# Designing a minibinder against 4a-hydroxytetrahydrobiopterin dehydratase

The chemical problem at this site was how to cover hydrophobic side chains that lay among polar and charged ones. Methionine, valine, leucine and proline offered surface to bury, but the glutamines, glutamates and lysines beside them needed either water or a hydrogen-bonding partner.

The target was 4a-hydroxytetrahydrobiopterin dehydratase from Chlorarachniophyceae, possibly a single domain of the full protein. The starting design was a 65-residue minibinder that faced it with a helix and a β-sheet.

Target sequence: MDSLKEKKCAACEGLVDALPMEEIQKFVPRVPEWELYEEEKVPKIRRRYRVKNFVEGVKFFNDICEIAESENHHPDLHLEGYQHVTVCIYTHSVRGLTENDFILAAKIDGLQPKLSKYHKSKQAQQTTK

Starting binder: ERRFRPTFSFRATEAELERTIAATYAGGAEAGFDRVEVEVRRLDARPGPDGRVRYRQRNTYYRPQ

Predicted structure:
């Protein structure tokens, strides 16, 4: 897990293919807060946050922006209902996932946005009552 | 008890499914989980023209104590 966060995103354009599902499965447990999902047959990952308030959401986006610019790899950022943040990552040029997506996810996991006391991590939410 | 239990869907041949399941176990071990359980459910009655079927897979990763 820590080694993924320390990697540098590589240029993807024309030089890499989307990871097959078997390779994706090697990354999924390394970023356990991130959900693997499919949208219009494109595999993607996302993480949801309930930030303390709107200002903290915007600050979080600025922190993400610094990482994305440094890695030259950019997520989709959503802030809705003033405190509900969703960060979505995939590699557009291959219409799927690459190692860069997981590298970016791991780096974003190193950020500590101020969260609502009602926020629940994905790991905590996976347990049924 | 608390566990990491992602669920996802994908299209695969039987061979691709077998490799995906094997990679799931290997990925859990490499990431340091004690044990992984894999549940797979077939979602299509028959393969599409490319020989692939939709599956829903749920992995359950158990953390070490």

All structures here came from models, and all effects on binding were predicted from those models rather than measured. Each trial mutated the parent, meaning the best design up to that point, and was compared with it.

## The binder's first strand and helix

Trial 1 changed phenylalanine 4 to aspartate, arginine 5 to serine and alanine 23 to leucine. On the first strand, Phe4 had rested on the target's Val28 and Pro32, and Arg5 had grazed its Gln126. In the helix, Ala23 had lain against target Glu22 and Lys26. The predicted verdict on the three together was a large loss. The variant could not be placed reliably on the target. Putting a charge where a ring had covered hydrophobic surface was a plausible cause, but no single mutation could be blamed.

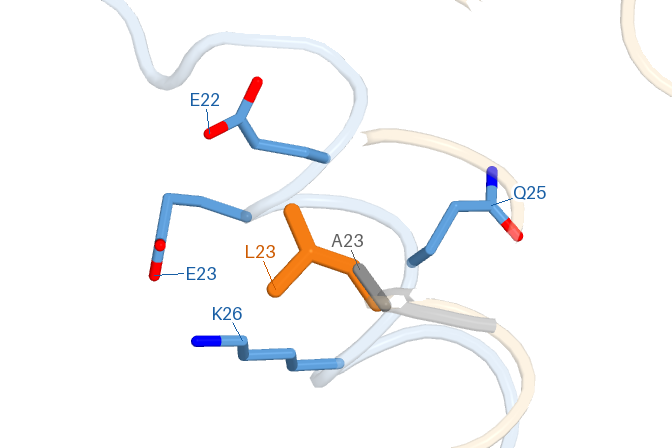
Alanine 23 to leucine, overlaid on the parent's pose near target Glu22, Glu23, Gln25 and Lys26, with the old side chain gray, the new one orange and target residues blue. Throughout, dashed lines are the polar contacts of just the one model drawn; some don't hold up in repeat predictions, and the text doesn't count them.

Trial 2 changed threonine 20 to valine in the helix and glutamine 57 to methionine on the third strand. Thr20 had contacted the target's Met21 and Glu22, while Gln57 had only brushed its Gln25. When the pair was modeled, the complex was strongly destabilized, and no dependable binding mode emerged. Both mutations removed polar groups near polar target residues, which may have been the cost, though their effects were not separated.

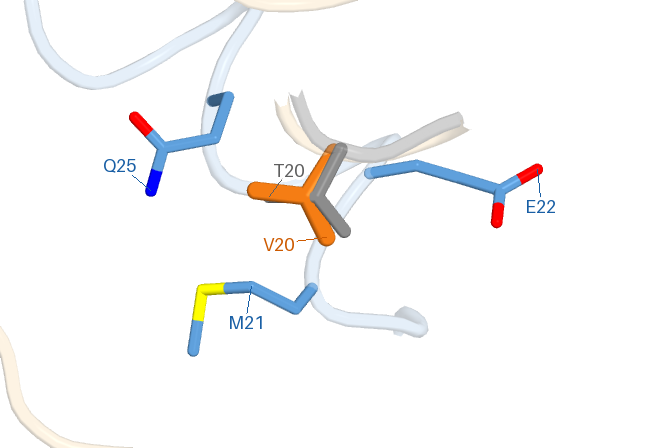
Threonine 20 to valine, overlaid on the parent's pose near target Met21, Glu22 and Gln25.

Trial 3 changed glycine 27 to alanine, at a point where the helix passed lightly over the target's Gln25, Lys26 and Pro29. With alanine, predicted binding came out much weaker than for the parent, and the pose became uncertain. Alanine usually suits a helix better than glycine, so the likely problem was space: even a methyl group may have kept the two surfaces apart.

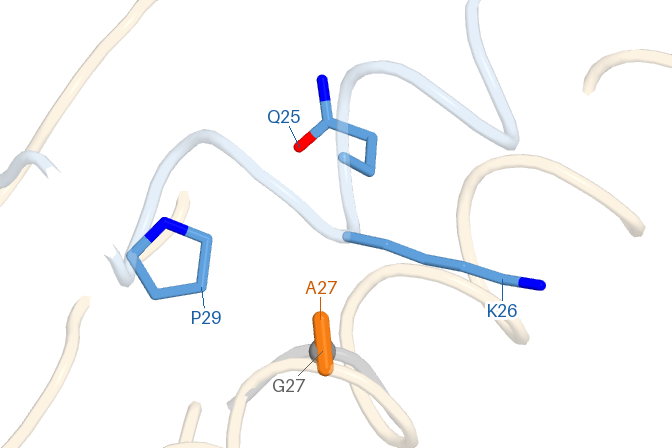
Glycine 27 to alanine, overlaid on the parent's pose near target Gln25, Lys26 and Pro29.

Trial 4 changed threonine 7 to phenylalanine on the first strand. Thr7 had made no consistent contact with the target. The computed verdict was a heavy loss, with no trustworthy pose. The contacts did not explain this, although an effect on the binder's own sheet was possible.

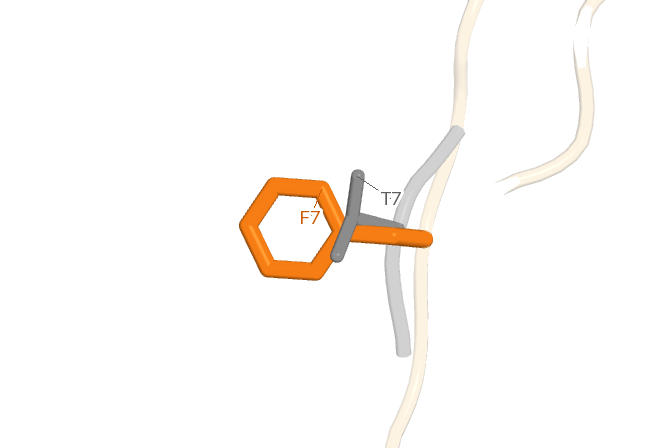
Threonine 7 to phenylalanine, overlaid on the parent's pose, with no target residue near enough to draw.

## The target helix from Glu22 to Pro29

Trial 5 changed asparagine 59 to leucine on the third strand, where Asn59 had hydrogen-bonded to the target's Gln25. When leucine was modeled, the complex was severely destabilized and lacked a well-defined arrangement. Leucine is close to asparagine in size but wholly nonpolar, and it probably made a poor neighbor for the glutamine's amide.

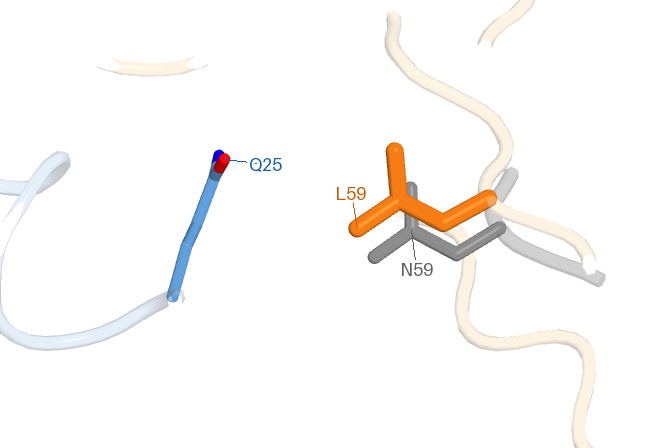
Asparagine 59 to leucine, shown with target Gln25.

Trial 6 changed phenylalanine 33 to tyrosine in a binder loop. Phe33 had leaned on the target's Pro29. With tyrosine, binding was predicted to be stronger than for the parent, and this variant became the new parent. The ring stayed on Pro29 and gained a hydrogen bond to that residue's backbone, while the bond from binder Thr24 to target Gln25 disappeared. The likely advantage was that the hydroxyl reached a backbone carbonyl without sacrificing the ring's packing.

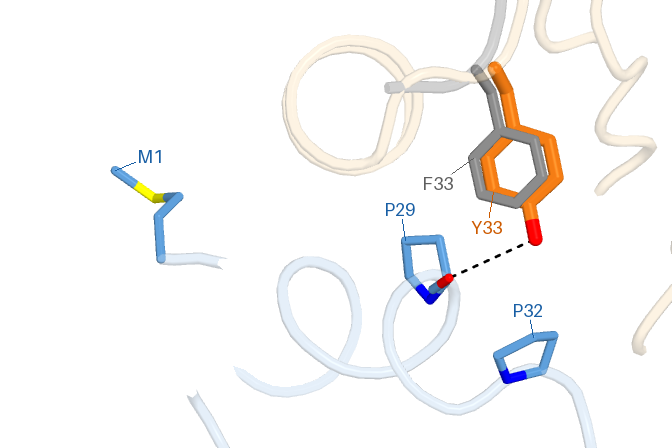
Phenylalanine 33 to tyrosine, shown with target Met1, Pro29 and Pro32.

Trial 7 changed alanine 31 to glycine in the helix, where Ala31 had also touched the target's Pro29. The verdict was a large predicted loss. Gly31 kept no lasting contact with the target. Removing the methyl group probably left a gap beside the proline, and the more flexible glycine may have loosened the helix.

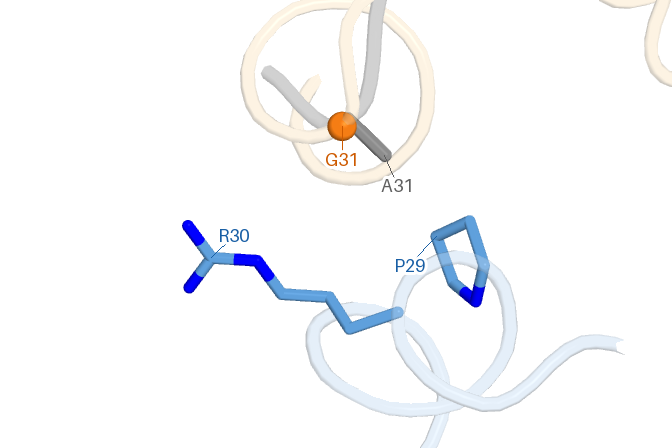
Alanine 31 to glycine, shown with target Pro29 and Arg30.

Trial 8 changed phenylalanine 4 to glutamine, this time as the only mutation. The ring had covered the target's Val28 and Pro32. When glutamine was modeled, the complex was greatly destabilized, and the binder found no convincing position. A flexible amide was presumably a poor substitute for a flat hydrophobic face, which also fitted the result with aspartate in trial 1.

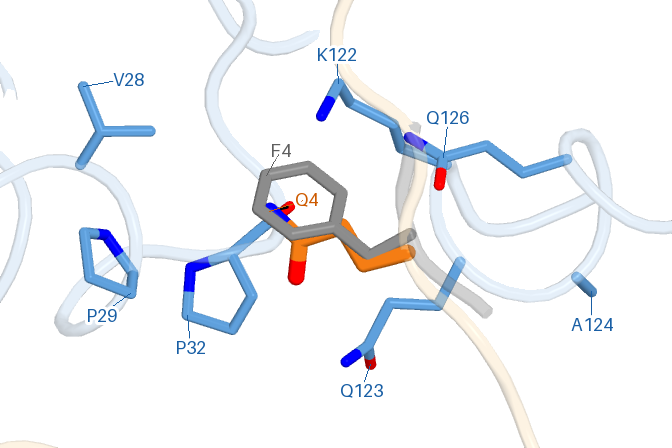
Phenylalanine 4 to glutamine, shown with target residues including Val28, Pro29, Pro32 and Gln123.

Trial 9 changed alanine 23 to glutamate. Ala23 had sat against the target's Glu22 and Lys26. With glutamate, predicted binding came out about equal to the parent's, and the mutation was not kept. Glu23 contacted Glu22 but formed no salt bridge to Lys26. Elsewhere, binder Thr20 came against target Gln25, and binder Thr24 regained its hydrogen bond to it. The position seemed to tolerate a flexible, water-loving side chain without profiting from it.

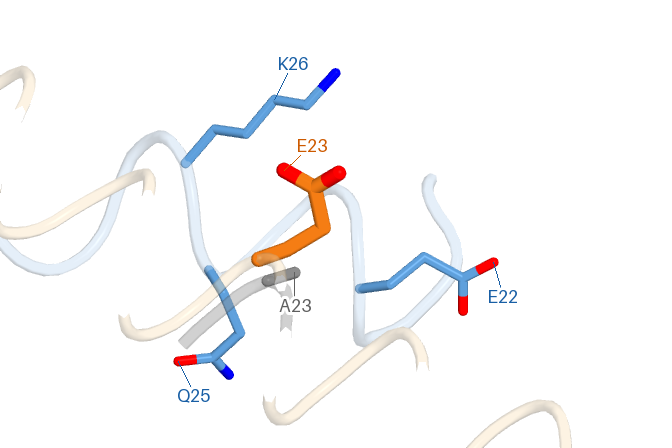
Alanine 23 to glutamate, shown with target Glu22, Gln25 and Lys26.

## The middle of the binder's first strand

Trial 10 changed proline 6 to asparagine. Pro6 had made only glancing contact with the target's Val28. The predicted verdict was a gain, and Asn6 was carried forward. It settled against Val28, while binder Phe4 lost its contact with that residue. Replacing proline restored a backbone NH and added a small polar side chain, either of which could have helped the strand fit the target.

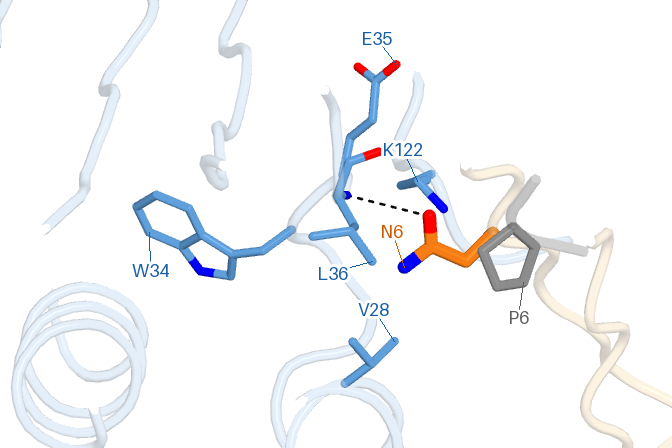
Proline 6 to asparagine, shown with target Val28, Trp34, Glu35, Leu36 and Lys122.

Trial 11 changed serine 9 to asparagine. Ser9 had been just within reach of the target's Glu38. When asparagine was modeled, the stability of the complex was essentially unaffected, so the parent was retained. Asn9 was no more engaged with Glu38 than serine had been, as might be expected of a polar exchange at the rim of an interface.

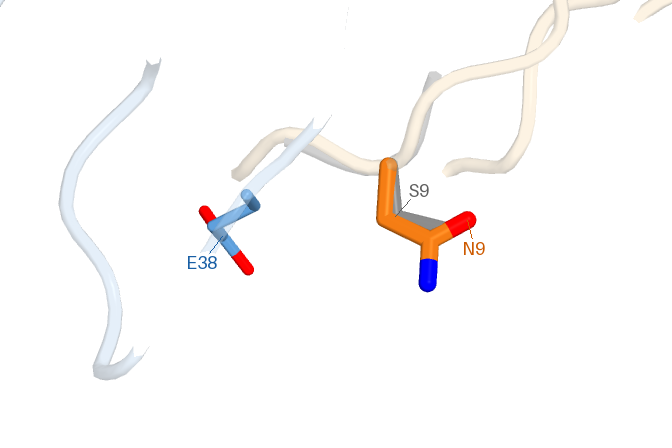
Serine 9 to asparagine, shown with target Glu38.

Trial 12 changed phenylalanine 8 to methionine. Phe8 had been seated on the target's Met21 and Leu36. With methionine, computed binding was far weaker than for the parent. Met8 reached the same residues, so the contacts alone did not account for the drop. A rigid, broad ring may have filled this patch better than a slender, flexible chain.

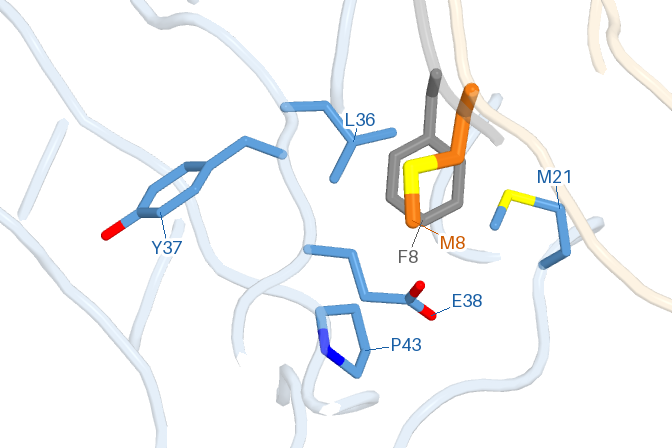
Phenylalanine 8 to methionine, shown with target Met21, Leu36, Tyr37, Glu38 and Pro43.

## The binder's helix and third strand

Trial 13 changed alanine 23 to tryptophan, again at the position facing the target's Glu22 and Lys26. The computed verdict was a steep loss, and the model offered no credible pose. Given that glutamate had been tolerated, the likely trouble was rigid hydrophobic bulk between charged residues. The leucine of trial 1 fitted that reading, though it had not been tried alone.

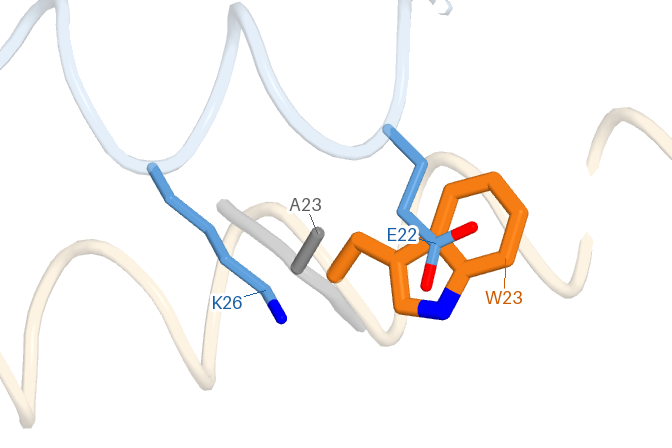
Alanine 23 to tryptophan, shown with target Glu22 and Lys26.

Trial 14 changed tyrosine 61 to tryptophan on the third strand. Tyr61 had rested on the target's Pro29. When tryptophan was modeled, the complex was sharply destabilized. Trp61 touched Val28 as well as Pro29, so broader contact did not mean a better interface. The larger ring may have crowded its neighbors, and it lacked the tyrosine hydroxyl that could pair with nearby target Gln25.

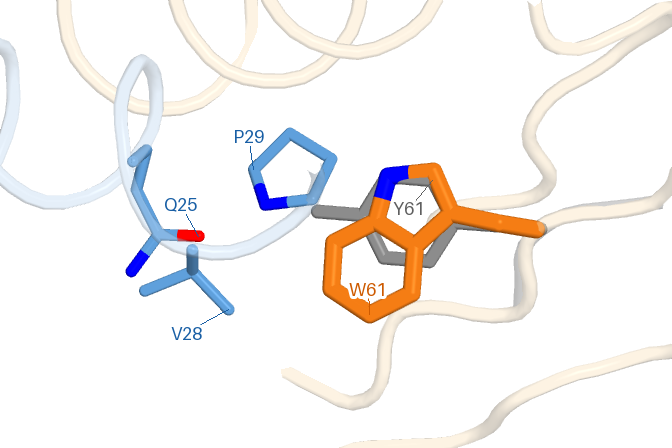
Tyrosine 61 to tryptophan, shown with target Gln25, Val28 and Pro29.

## The first strand from end to end

Trial 15 changed phenylalanine 4 to tryptophan and phenylalanine 10 to tyrosine. In this parent, Phe4 had lain on the target's Pro29 and Pro32, and Phe10 on its Met21. With both mutations, predicted binding came out stronger, and both were kept. Trp4 held the proline contacts and extended to target Gln123, while Tyr10 stayed on Met21. Prolines pack well against aromatic faces, so the wider indole was a plausible contributor, but its share could not be separated from the tyrosine's.

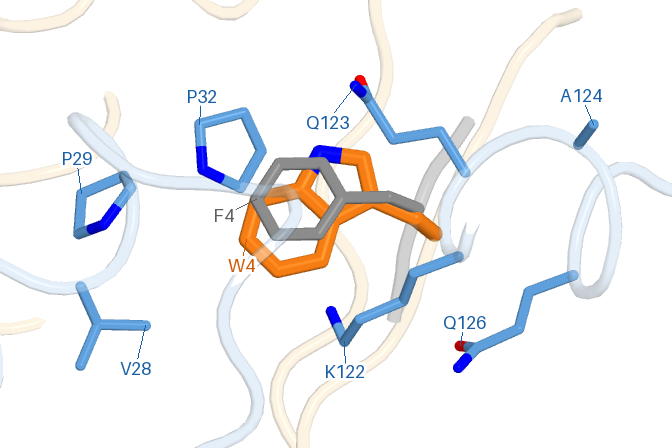
Phenylalanine 4 to tryptophan, shown with target residues including Val28, Pro29, Pro32 and Gln123.

Trial 16 changed asparagine 6 to phenylalanine. By this stage Asn6 had formed a hydrogen bond to the backbone of the target's Leu36. The verdict was a major predicted loss, with the binder's placement left unresolved. A phenyl ring could not make that bond and was probably too large for a spot that had housed proline and asparagine.

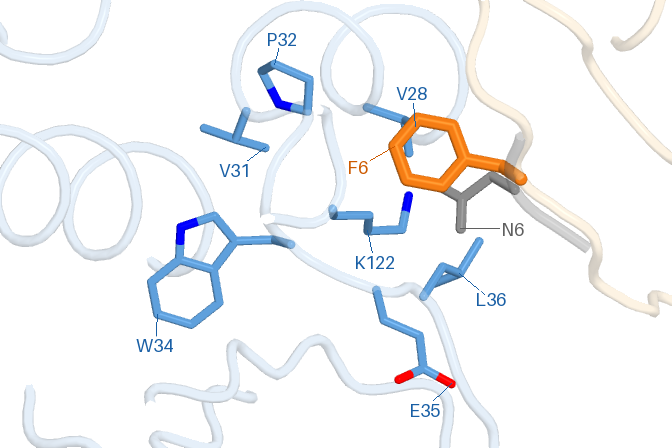
Asparagine 6 to phenylalanine, shown with target residues including Val28, Trp34, Leu36 and Lys122.

Trial 17 changed arginine 5 to tyrosine, phenylalanine 8 to tyrosine and asparagine 59 to aspartate. The backbone of Arg5 had hydrogen-bonded to the target's Lys122 and Gln126. Phe8 had contacted target Met21, Gln25 and Leu36, and Asn59 had hydrogen-bonded to Gln25. When the three were modeled, the complex was stabilized, and all were kept.

Tyr5 preserved the backbone bonds and laid its ring on Gln126. Tyr8 remained on Met21 and Leu36 and hydrogen-bonded to Gln25, which Asp59 now only skimmed. Binder Arg3 gained a bond to the backbone of target Gln126, binder Asn6 a bond to target Lys122, and binder Arg54 a salt bridge to target Glu38. Binder Ala23 lost contact with target Lys26. Tyr8 may have taken over the role of Asn59, which would explain why that bond could be given up here, but none of the three mutations was tried alone.

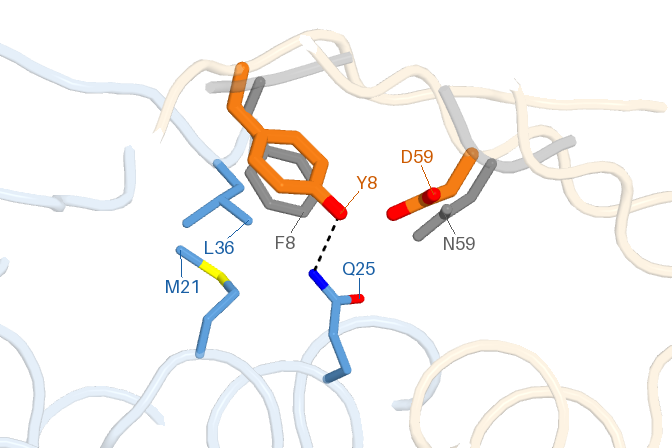
Phenylalanine 8 to tyrosine and asparagine 59 to aspartate, shown with target Met21, Gln25 and Leu36.

## The whole interface

The design from trial 17 was the best overall, with a confidently modeled interface and much stronger predicted binding than the start. It carried Trp4, Tyr5, Asn6, Tyr8, Tyr10, Tyr33 and Asp59.

Final binder: ERRWYNTYSYRATEAELERTIAATYAGGAEAGYDRVEVEVRRLDARPGPDGRVRYRQRDTYYRPQ

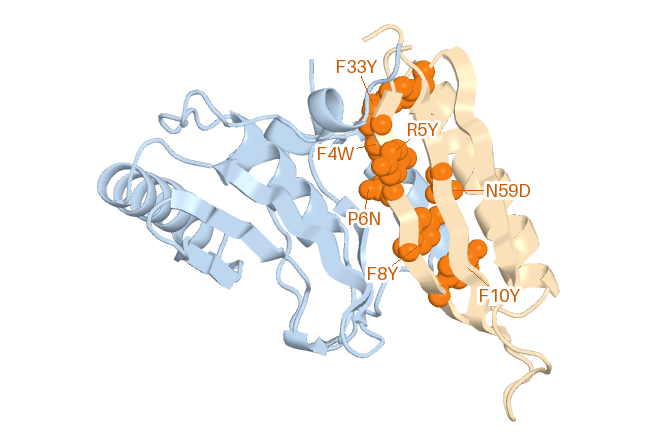
The final complex, with the target pale blue, the binder pale orange and the side chains that differ from the start as orange spheres.

The predictions favored aromatic rings on the target's hydrophobic patches. Binder position 4 carried phenylalanine or tryptophan over Val28 and Pro32, while phenylalanine or tyrosine at positions 8 and 10 covered Met21, with position 8 also reaching Leu36. Target Pro29 was enclosed by binder Trp4, Ala31, Tyr33 and Tyr61. Tyrosine suited places where a polar partner lay beside the patch, most clearly at position 33, where its benefit was isolated.

The models also favored polar partners for the target's polar groups. Asparagine at binder position 6 reached the Leu36 backbone and Lys122, and the hydrogen bonds to target Gln25 came from Tyr8 and Tyr61 in the final design. The binder's N-terminal residues hydrogen-bonded along the target from Lys122 to Thr128, largely through backbone atoms. Binder Arg19 and Arg54 paired with target Glu22 and Glu38, although neither arginine was varied.

On the binder's helix, the predictions favored keeping glycine at 27 and alanine at 31, with alanine or glutamate at 23. They argued against a polar residue at 4, methionine at 8, leucine at 59, tryptophan at 23 or 61, and phenylalanine at 6 or 7. No mutation that replaced a polar side chain with a purely hydrophobic one improved predicted binding.